The target is a glycoside hydrolase family 43 protein from Ceratobasidium sp. AG-Ba, or possibly one domain of it: MGVQWVGNAVMISKPTNSWEKVGTGVNEGPAPLYHGGRTWITYSASLCSTSGYSLGLIELTGSDPLQASSWVKNNSGPVFSAANGSYGVGHNGFFTSPSGQIYNVYHASPTSTVTCDGNRRTMVQPVNWNSNGTPNFGQPRPLSEGIPEPS

The starting design is a 66-residue minibinder: VSFSDGYHLLLPSFEERDSSGEIVQYIFAFAVPFDENGELSEENREEYERLVREAREEAERLARLQ

Co-folded model of the target and the binder:
Amino acid sequence: MGVQWVGNAVMISKPTNSWEKVGTGVNEGPAPLYHGGRTWITYSASLCSTSGYSLGLIELTGSDPLQASSWVKNNSGPVFSAANGSYGVGHNGFFTSPSGQIYNVYHASPTSTVTCDGNRRTMVQPVNWNSNGTPNFGQPRPLSEGIPEPS
Amino acid sequence: VSFSDGYHLLLPSFEERDSSGEIVQYIFAFAVPFDENGELSEENREEYERLVREAREEAERLARLQ
Repeated sequence: MGVQWVGNAVMISKPTNSWEKVGTGVNEGPAPLYHGGRTWITYSASLCSTSGYSLGLIELTGSDPLQASSWVKNNSGPVFSAANGSYGVGHNGFFTSPSGQIYNVYHASPTSTVTCDGNRRTMVQPVNWNSNGTPNFGQPRPLSEGIPEPS
Repeated sequence: VSFSDGYHLLLPSFEERDSSGEIVQYIFAFAVPFDENGELSEENREEYERLVREAREEAERLARLQ
């Protein structure tokens, strides 16, 4: 089988759920997450200037990522949202420490009156893994906590 | 995001306006043949721009249905 140019765009997520439409319907900031031979994308949902800013999750389960049916969006709610005095969480990315621990790096507001910049702080915390192999993001940590050195 | 030999998967998000003028954003995927330095060759730039136009046109169409 010869290699073929793969050039068609496919939409993999749109804001269809009420938790993605706070302020307005936004899916943005996709961040890839790889673990255990599986591939996920987190994305930021809702308008970044609202208390509804949060992370959603999509898994690539099919072999062709240019087929919309290869992607499974978790529609049941955000996987990471305001808690513990940390609001408007999102605009995240991931890194892997030398020991192999994956960390979520995200922005959070110290107040429930959220803005898209200015008062947001960078937060870092580990990603854990459920027994079924899916990611567990936990809850945002309090902004008053120090950021532990990743290991 | 790597997709296959010689291709990288890009996941752009496009800002559009719905029928009431409110911002909406969607996430797309397309594959791009970047060179060994992670750069877009000149001969593939027109194809990249076509992919961006295609995705933005679809985003625009969906936004108007809102």

The site runs along the target's N-terminal segment and over a largely nonpolar surface that includes Pro30, Ile41, Pro65, Leu66 and Trp71. The binder's second strand makes backbone hydrogen bonds to target Val10, Ile12, Ser13, Gly25 and Asn27, while its opening loop, first strand and helix add further contacts. All structures and binding effects described here are computed, and none has been measured.

The first step, V24N with A29V, is predicted to weaken binding greatly. Binder position 24 stays peripheral. Binder Val29 keeps the backbone bond to target Val10 and adds packing against Val10 and Ile12, while binder Phe3 leaves target Val6. These contacts do not explain so large a loss.

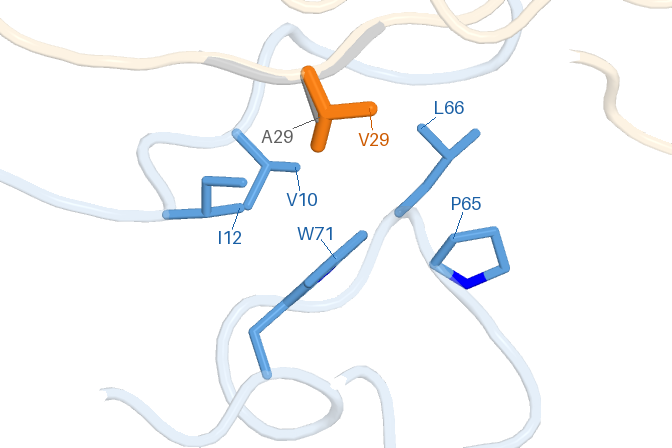
A29V is shown with the old side chain in gray, the new one in orange, and target Val10, Ile12, Pro65, Leu66 and Trp71 in blue. Dashes in these pictures mark polar contacts in a single prediction; the text counts only contacts that most of the models share.

The combination Q25E, I27V, F30D and L51A scores far below the starting design. It shortens the extensively packed binder Ile27 and replaces the nonpolar side chains lying against target Asn8 and Ala9. The variant cannot be placed reliably on the target, so its contacts are unknown.

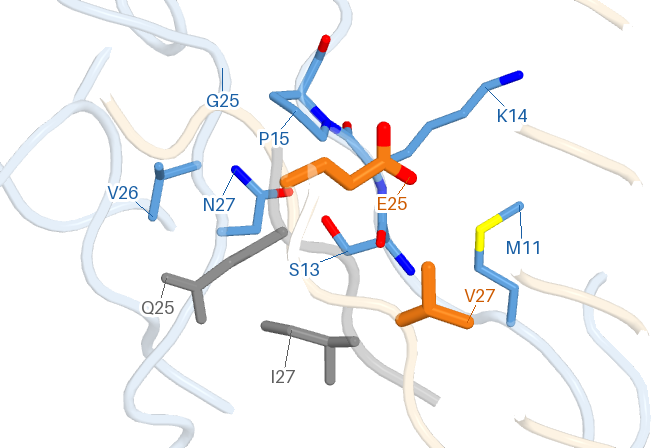
I27V and Q25E are overlaid on the earlier design's pose, near target Ser13, Val26 and Asn27.

P12E with A31V is predicted to strengthen binding greatly, and the variant becomes the current lead. Binder Ala31 touches target Leu66, whereas valine reaches Pro65 as well. Binder Glu12 only grazes target Pro30, and binder Phe3 trades target Val6 for Tyr34 and Leu60. Fuller nonpolar packing may contribute, as may removing proline from a strand, but the two cannot be separated.

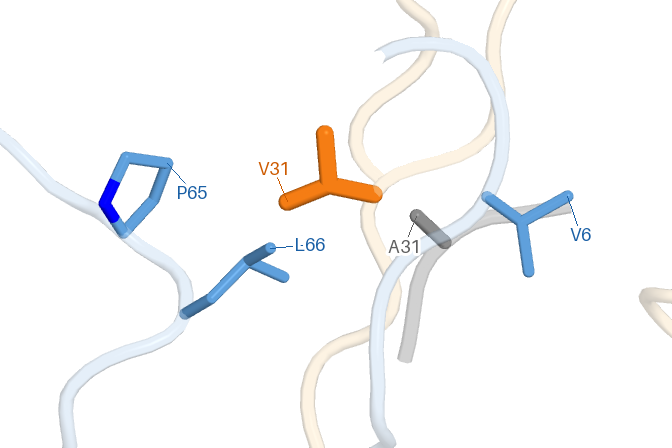
A31V sits beside target Val6, Pro65 and Leu66.

F28Y underperforms the current lead in silico. The ring stays on target Val10 and Met11 but leaves Ala9. Binder Ser13 also loses its hydrogen bond to target Asn27, and binder Leu62 its contact with target Met11, suggesting that the added hydroxyl shifts the fit.

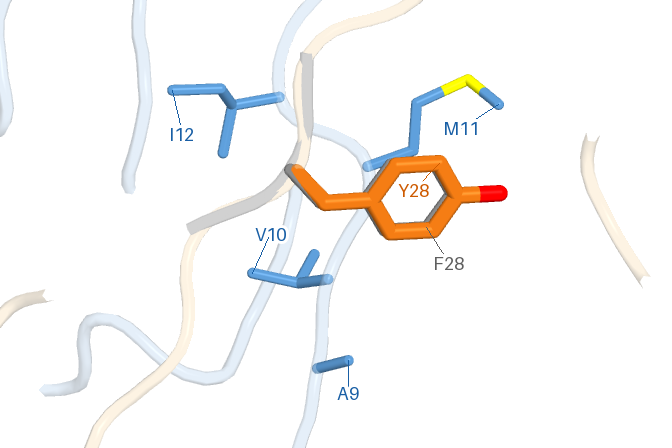
F28Y lies along target residues Ala9 to Ile12.

Together, L11V and I27L leave predicted binding about unchanged. Binder position 11 exchanges target Pro32 for Ile12, while position 27 stops packing against Ile12 but keeps its backbone bonds. One change may offset the other.

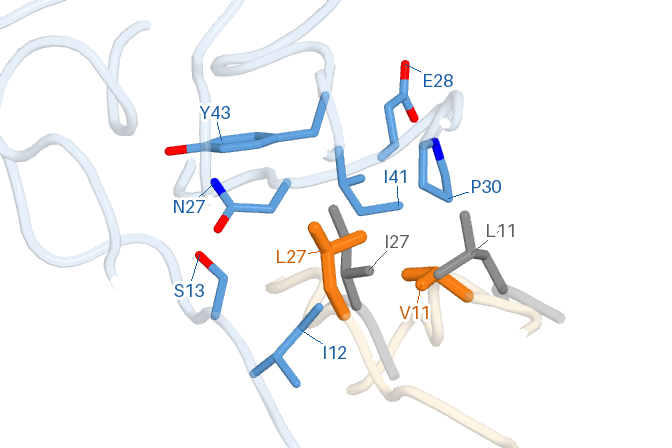
I27L and L11V appear among target Ile12, Pro30, Ile41 and Tyr43.

F28S is expected to hurt binding badly. Binder Phe28 covers target Ala9, Val10 and Met11, a stretch that serine hardly reaches. The likely cost is the loss of a broad nonpolar face, most of which tyrosine preserves.

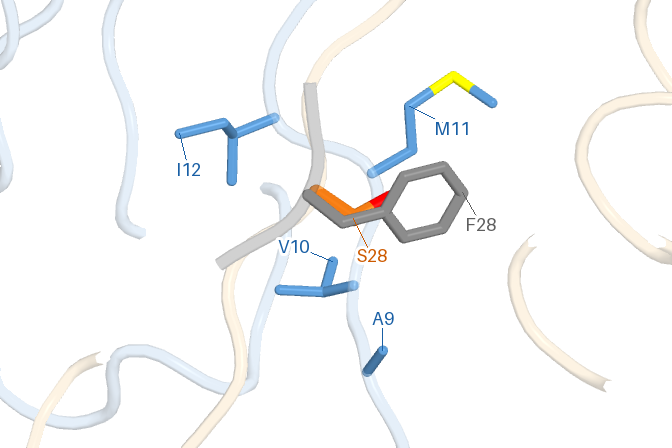
F28S is seen with target Ala9, Val10, Met11 and Ile12.

With L51G, the design is predicted to bind more weakly. Binder Leu51 only skims target Gly7, Asn8 and Ala9 in the current lead, so little direct contact is lost. Glycine's tendency to destabilize a helix may matter more.

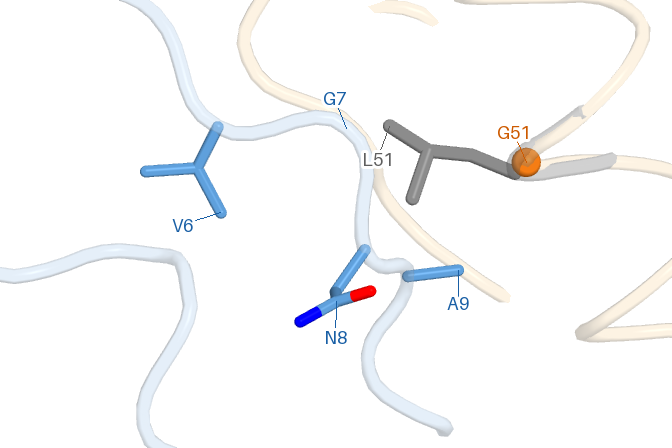
L51G faces target residues Val6 to Ala9.

The pair Y26F and P33Y scores far below the current lead. Binder Phe26 retains the tyrosine's contacts with target Met11, Lys14 and Pro15, while position 33 moves from target Trp5 to Val3. Losing proline's packing against the indole is a plausible cost, though the missing hydroxyl at 26 cannot be excluded.

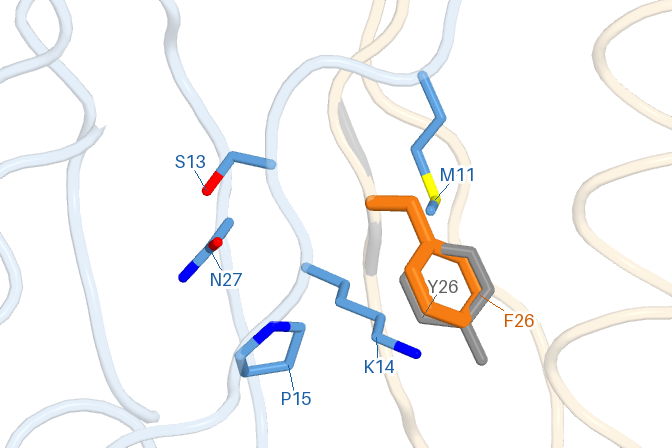
Y26F is drawn with target Met11, Lys14 and Pro15.

Q25E scores about level with the current lead and is not kept. The backbone bonds to target Gly25 and Asn27 persist, but a hydrogen bond to target Glu28 gives way to a close approach of like charges. Added packing against Asn27 and Glu28 may balance the repulsion.

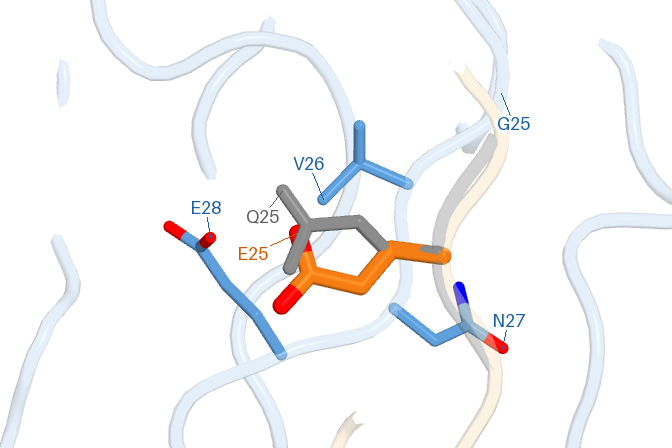
Q25E lies beside target residues Gly25 to Glu28.

E22R makes no appreciable difference in silico, and the current lead stands. Either side chain merely brushes target Thr24, which probably explains why reversing the charge matters so little.

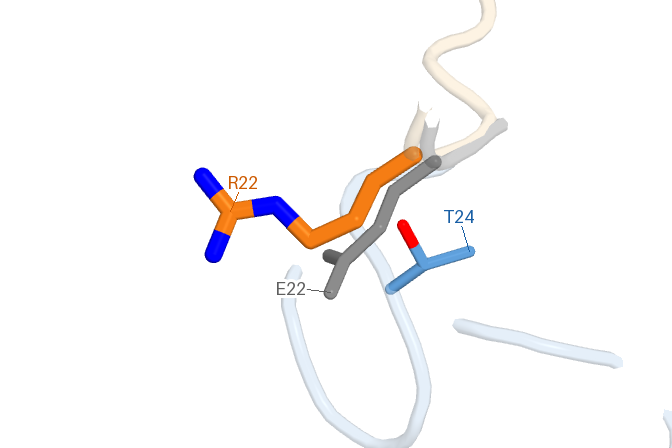
E22R is shown near target Thr24.

The step combining F3R, E22Q, A29G and L62A is predicted to weaken binding sharply. Binder position 3 gives up its packing against target Tyr34, Leu60 and Pro65, position 29 loses target Ile12, and position 62 nearly loses target Met11. Position 22 remains marginal. Nonpolar contact is thus stripped from three places at once, and the share of each is unknown.

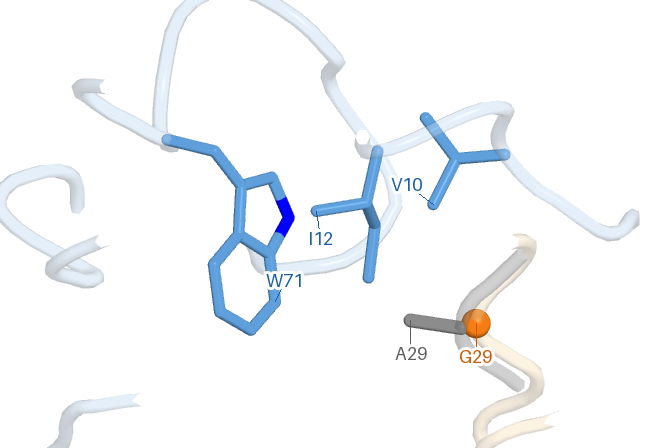
A29G appears with target Val10, Ile12 and Trp71.

A variant carrying S4R, E15R, Q25E and F28Y outperforms the current lead in silico and replaces it. Binder positions 4 and 15 previously have no stable partner. Now Arg4 hydrogen-bonds to the backbone of target Ser63 and rests against Pro65, and binder Arg15 forms a salt bridge with target Glu28, possibly easing that residue's repulsion of binder Glu25. Since Q25E alone is neutral and F28Y alone unfavorable, the arginines are the likelier source of the gain, although neither is tested singly.

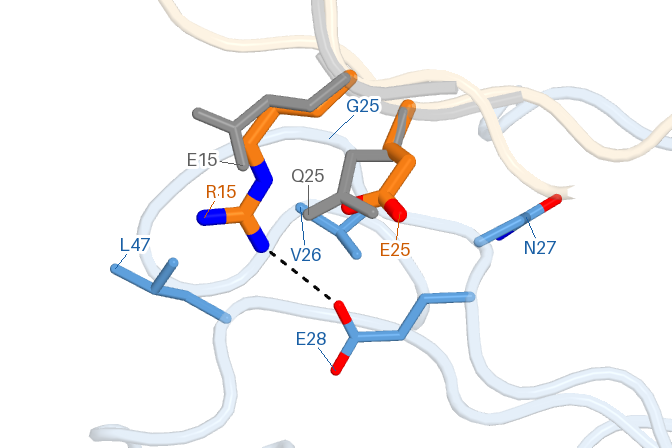
Q25E and E15R are seen with target Val26, Asn27, Glu28 and Leu47.

E22R with I27L scores below this new lead. Binder Arg22 gains a hydrogen bond to the backbone of target Gly23, but binder Leu27 lacks isoleucine's contact with target Glu28. Binder Phe3, Arg4 and Leu11 also shed some packing, which may outweigh the new bond.

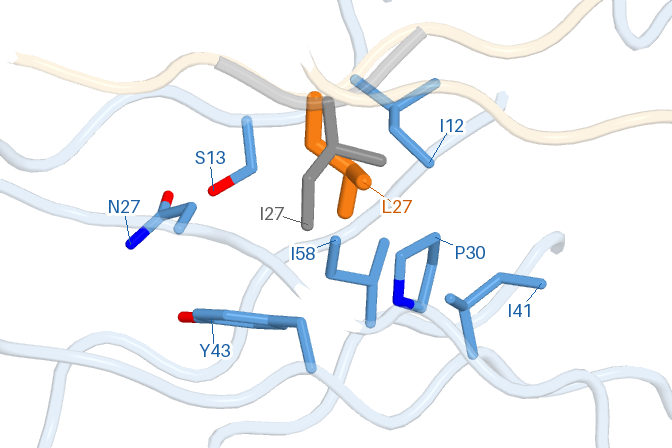
I27L sits among target Ile12, Ser13, Asn27, Pro30 and Tyr43.

The mutations F3L, R4N, Y26H and L51E together are expected to hurt binding severely. Binder positions 3 and 4 disengage from the patch around target Pro65, and binder His26 misses target Pro15. Binder Glu51 gains contact with target Trp5 and Asn8, but any benefit appears swamped by the losses.

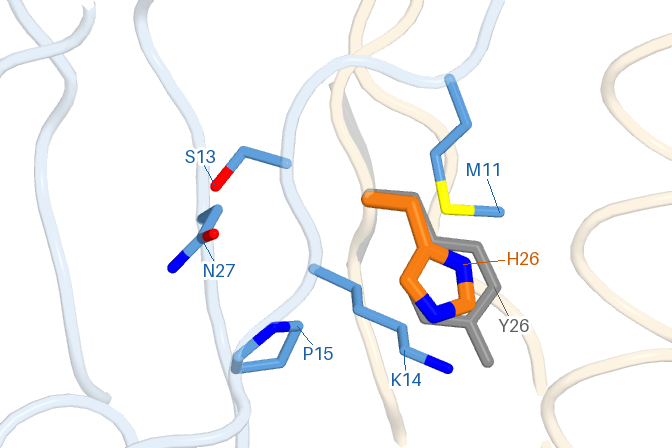
Y26H lies near target Met11, Lys14 and Pro15.

I27L on its own is predicted to weaken binding. Leucine keeps all of isoleucine's partners, yet elsewhere the salt bridge from binder Arg15 to target Glu28 disappears, as does the packing of binder Arg4 against target Pro65. Altered branching may shift the binder's seating. The earlier neutral result with L11V comes from a design that has neither arginine to disturb.

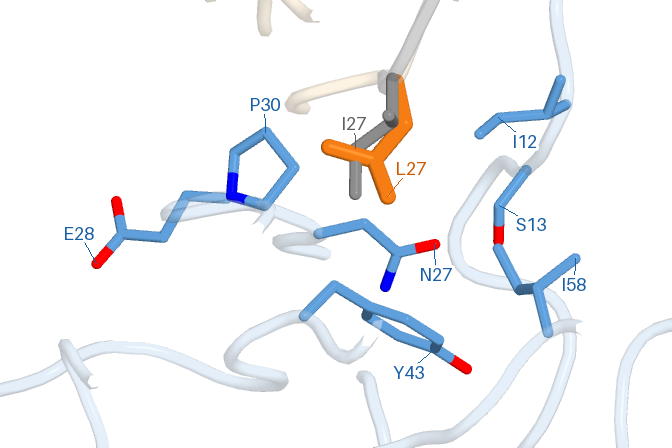
I27L is drawn with target Ile12, Asn27, Glu28, Pro30 and Tyr43.

L11V with P33E underperforms the current lead by a wide margin in silico. The shorter binder Val11 keeps target Pro30 and Ile41 but loses Ala31 and Pro32. Binder Glu33 gains hydrogen bonds to target Gln4, where proline has no steady partner in this lead, while binder Phe3 leaves target Tyr34 and Leu60. The new polar bonds apparently do not repay the lost packing.

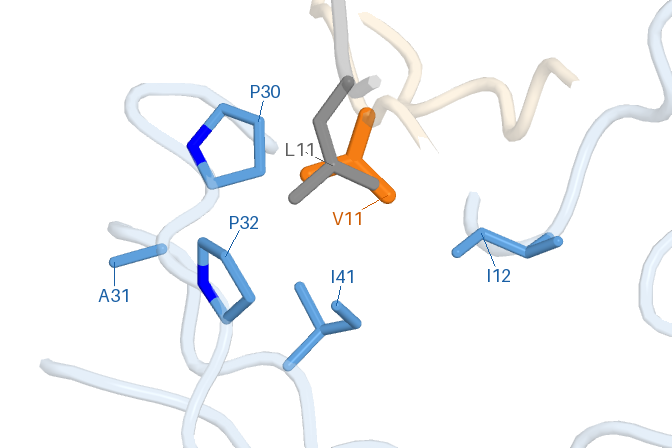
L11V faces target Pro30, Ala31, Pro32 and Ile41.

With L51Q, the design is predicted to bind more tightly and becomes the current lead. Where leucine scarcely meets the target, glutamine hydrogen-bonds to target Asn8 and the backbone of Gly7 and Ala9, and lies against Trp5. Binder Asn44 and Tyr48 also engage that tryptophan. An amide, able both to donate and to accept hydrogen bonds, seems well matched to this loop's exposed polar groups.

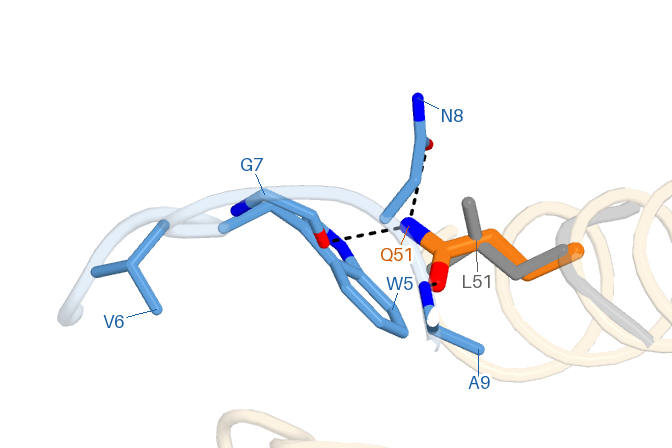
L51Q is shown along target residues Trp5 to Ala9.

The set F3W, R15S, E47A and Q66M scores below the current lead. Binder Trp3 holds target Pro65 but not Tyr34 or Leu60, and binder Ser15 cannot form the salt bridge to target Glu28. Either loss could be responsible. Binder Ala47 still touches target Trp5, and position 66 has little contact to lose.

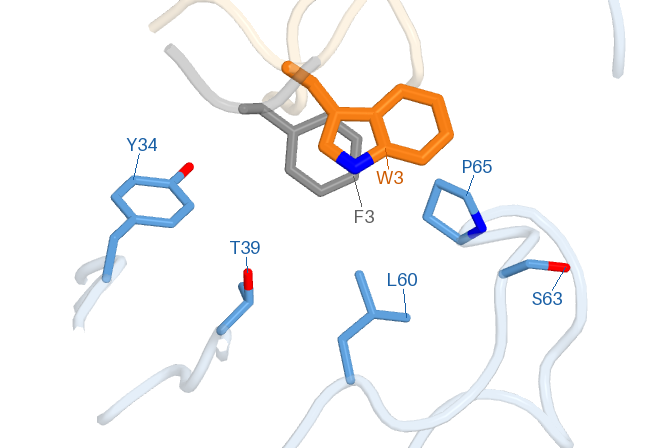
F3W appears near target Tyr34, Leu60 and Pro65.

V31T is expected to hurt binding. Threonine keeps target Pro65 and Leu66 but loses Val6, and binder Arg4 swaps target Ser63 and Pro65 for a salt bridge with Asp64. Because threonine resembles valine in shape, the result suggests that a hydroxyl is poorly suited to this nonpolar patch.

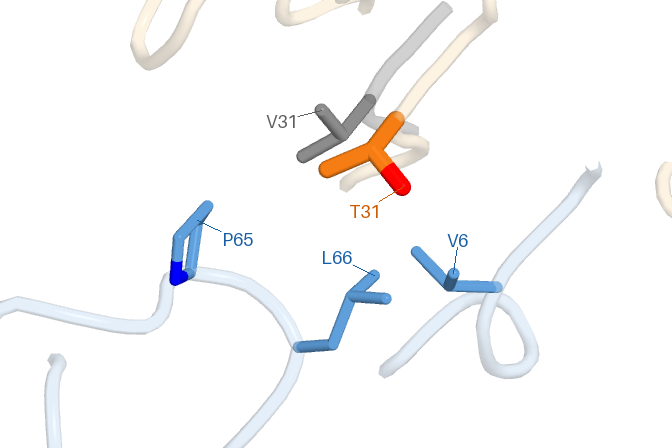
V31T sits beside target Val6, Pro65 and Leu66.

The best design overall carries S4R, P12E, E15R, Q25E, F28Y, A31V and L51Q. It scores far above the starting design, and its interface is predicted with confidence.

Its sequence is: VSFRDGYHLLLESFRERDSSGEIVEYIYAFVVPFDENGELSEENREEYERQVREAREEAERLARLQ

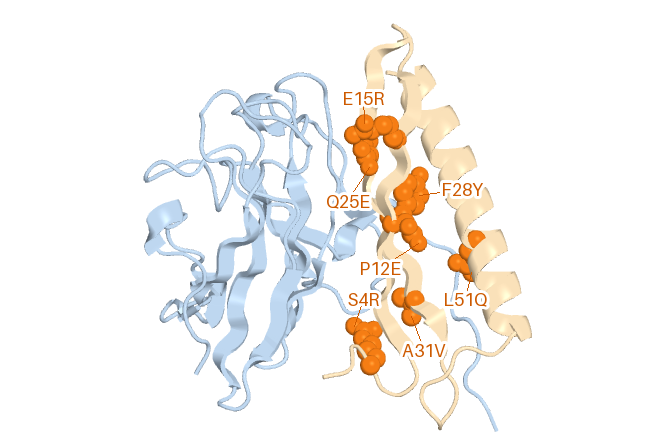
The whole final complex shows the target in pale blue and the binder in pale orange, with side chains that differ from the start as orange spheres.

For this target, the predictions favor a binder strand that pairs with the target backbone through positions 25, 27 and 29, flanked by well-fitted nonpolar side chains. These include isoleucine at 27, aromatic rings at 26 and 28 around target Met11, and valine at 31 against target Val6, Pro65 and Leu66. Binder Phe3, Leu11, Ala29 and Pro33 also appear worth keeping, although the evidence for them, as for Tyr26, comes from combined mutations.

Around this core, the predictions favor polar groups with specific partners: glutamine at binder position 51 for the target's Gly7 to Ala9 loop, and probably arginines at 4 and 15 for the backbone of target Ser63 and the charge of Glu28. Binder position 22 tolerates either charge, and 25 accepts glutamine or glutamate. The predictions disfavor a small polar residue at 28, a hydroxyl at 31, glycine at helical position 51, leucine at 27 once the arginines are present, and changes that gain a peripheral hydrogen bond at the expense of nonpolar packing.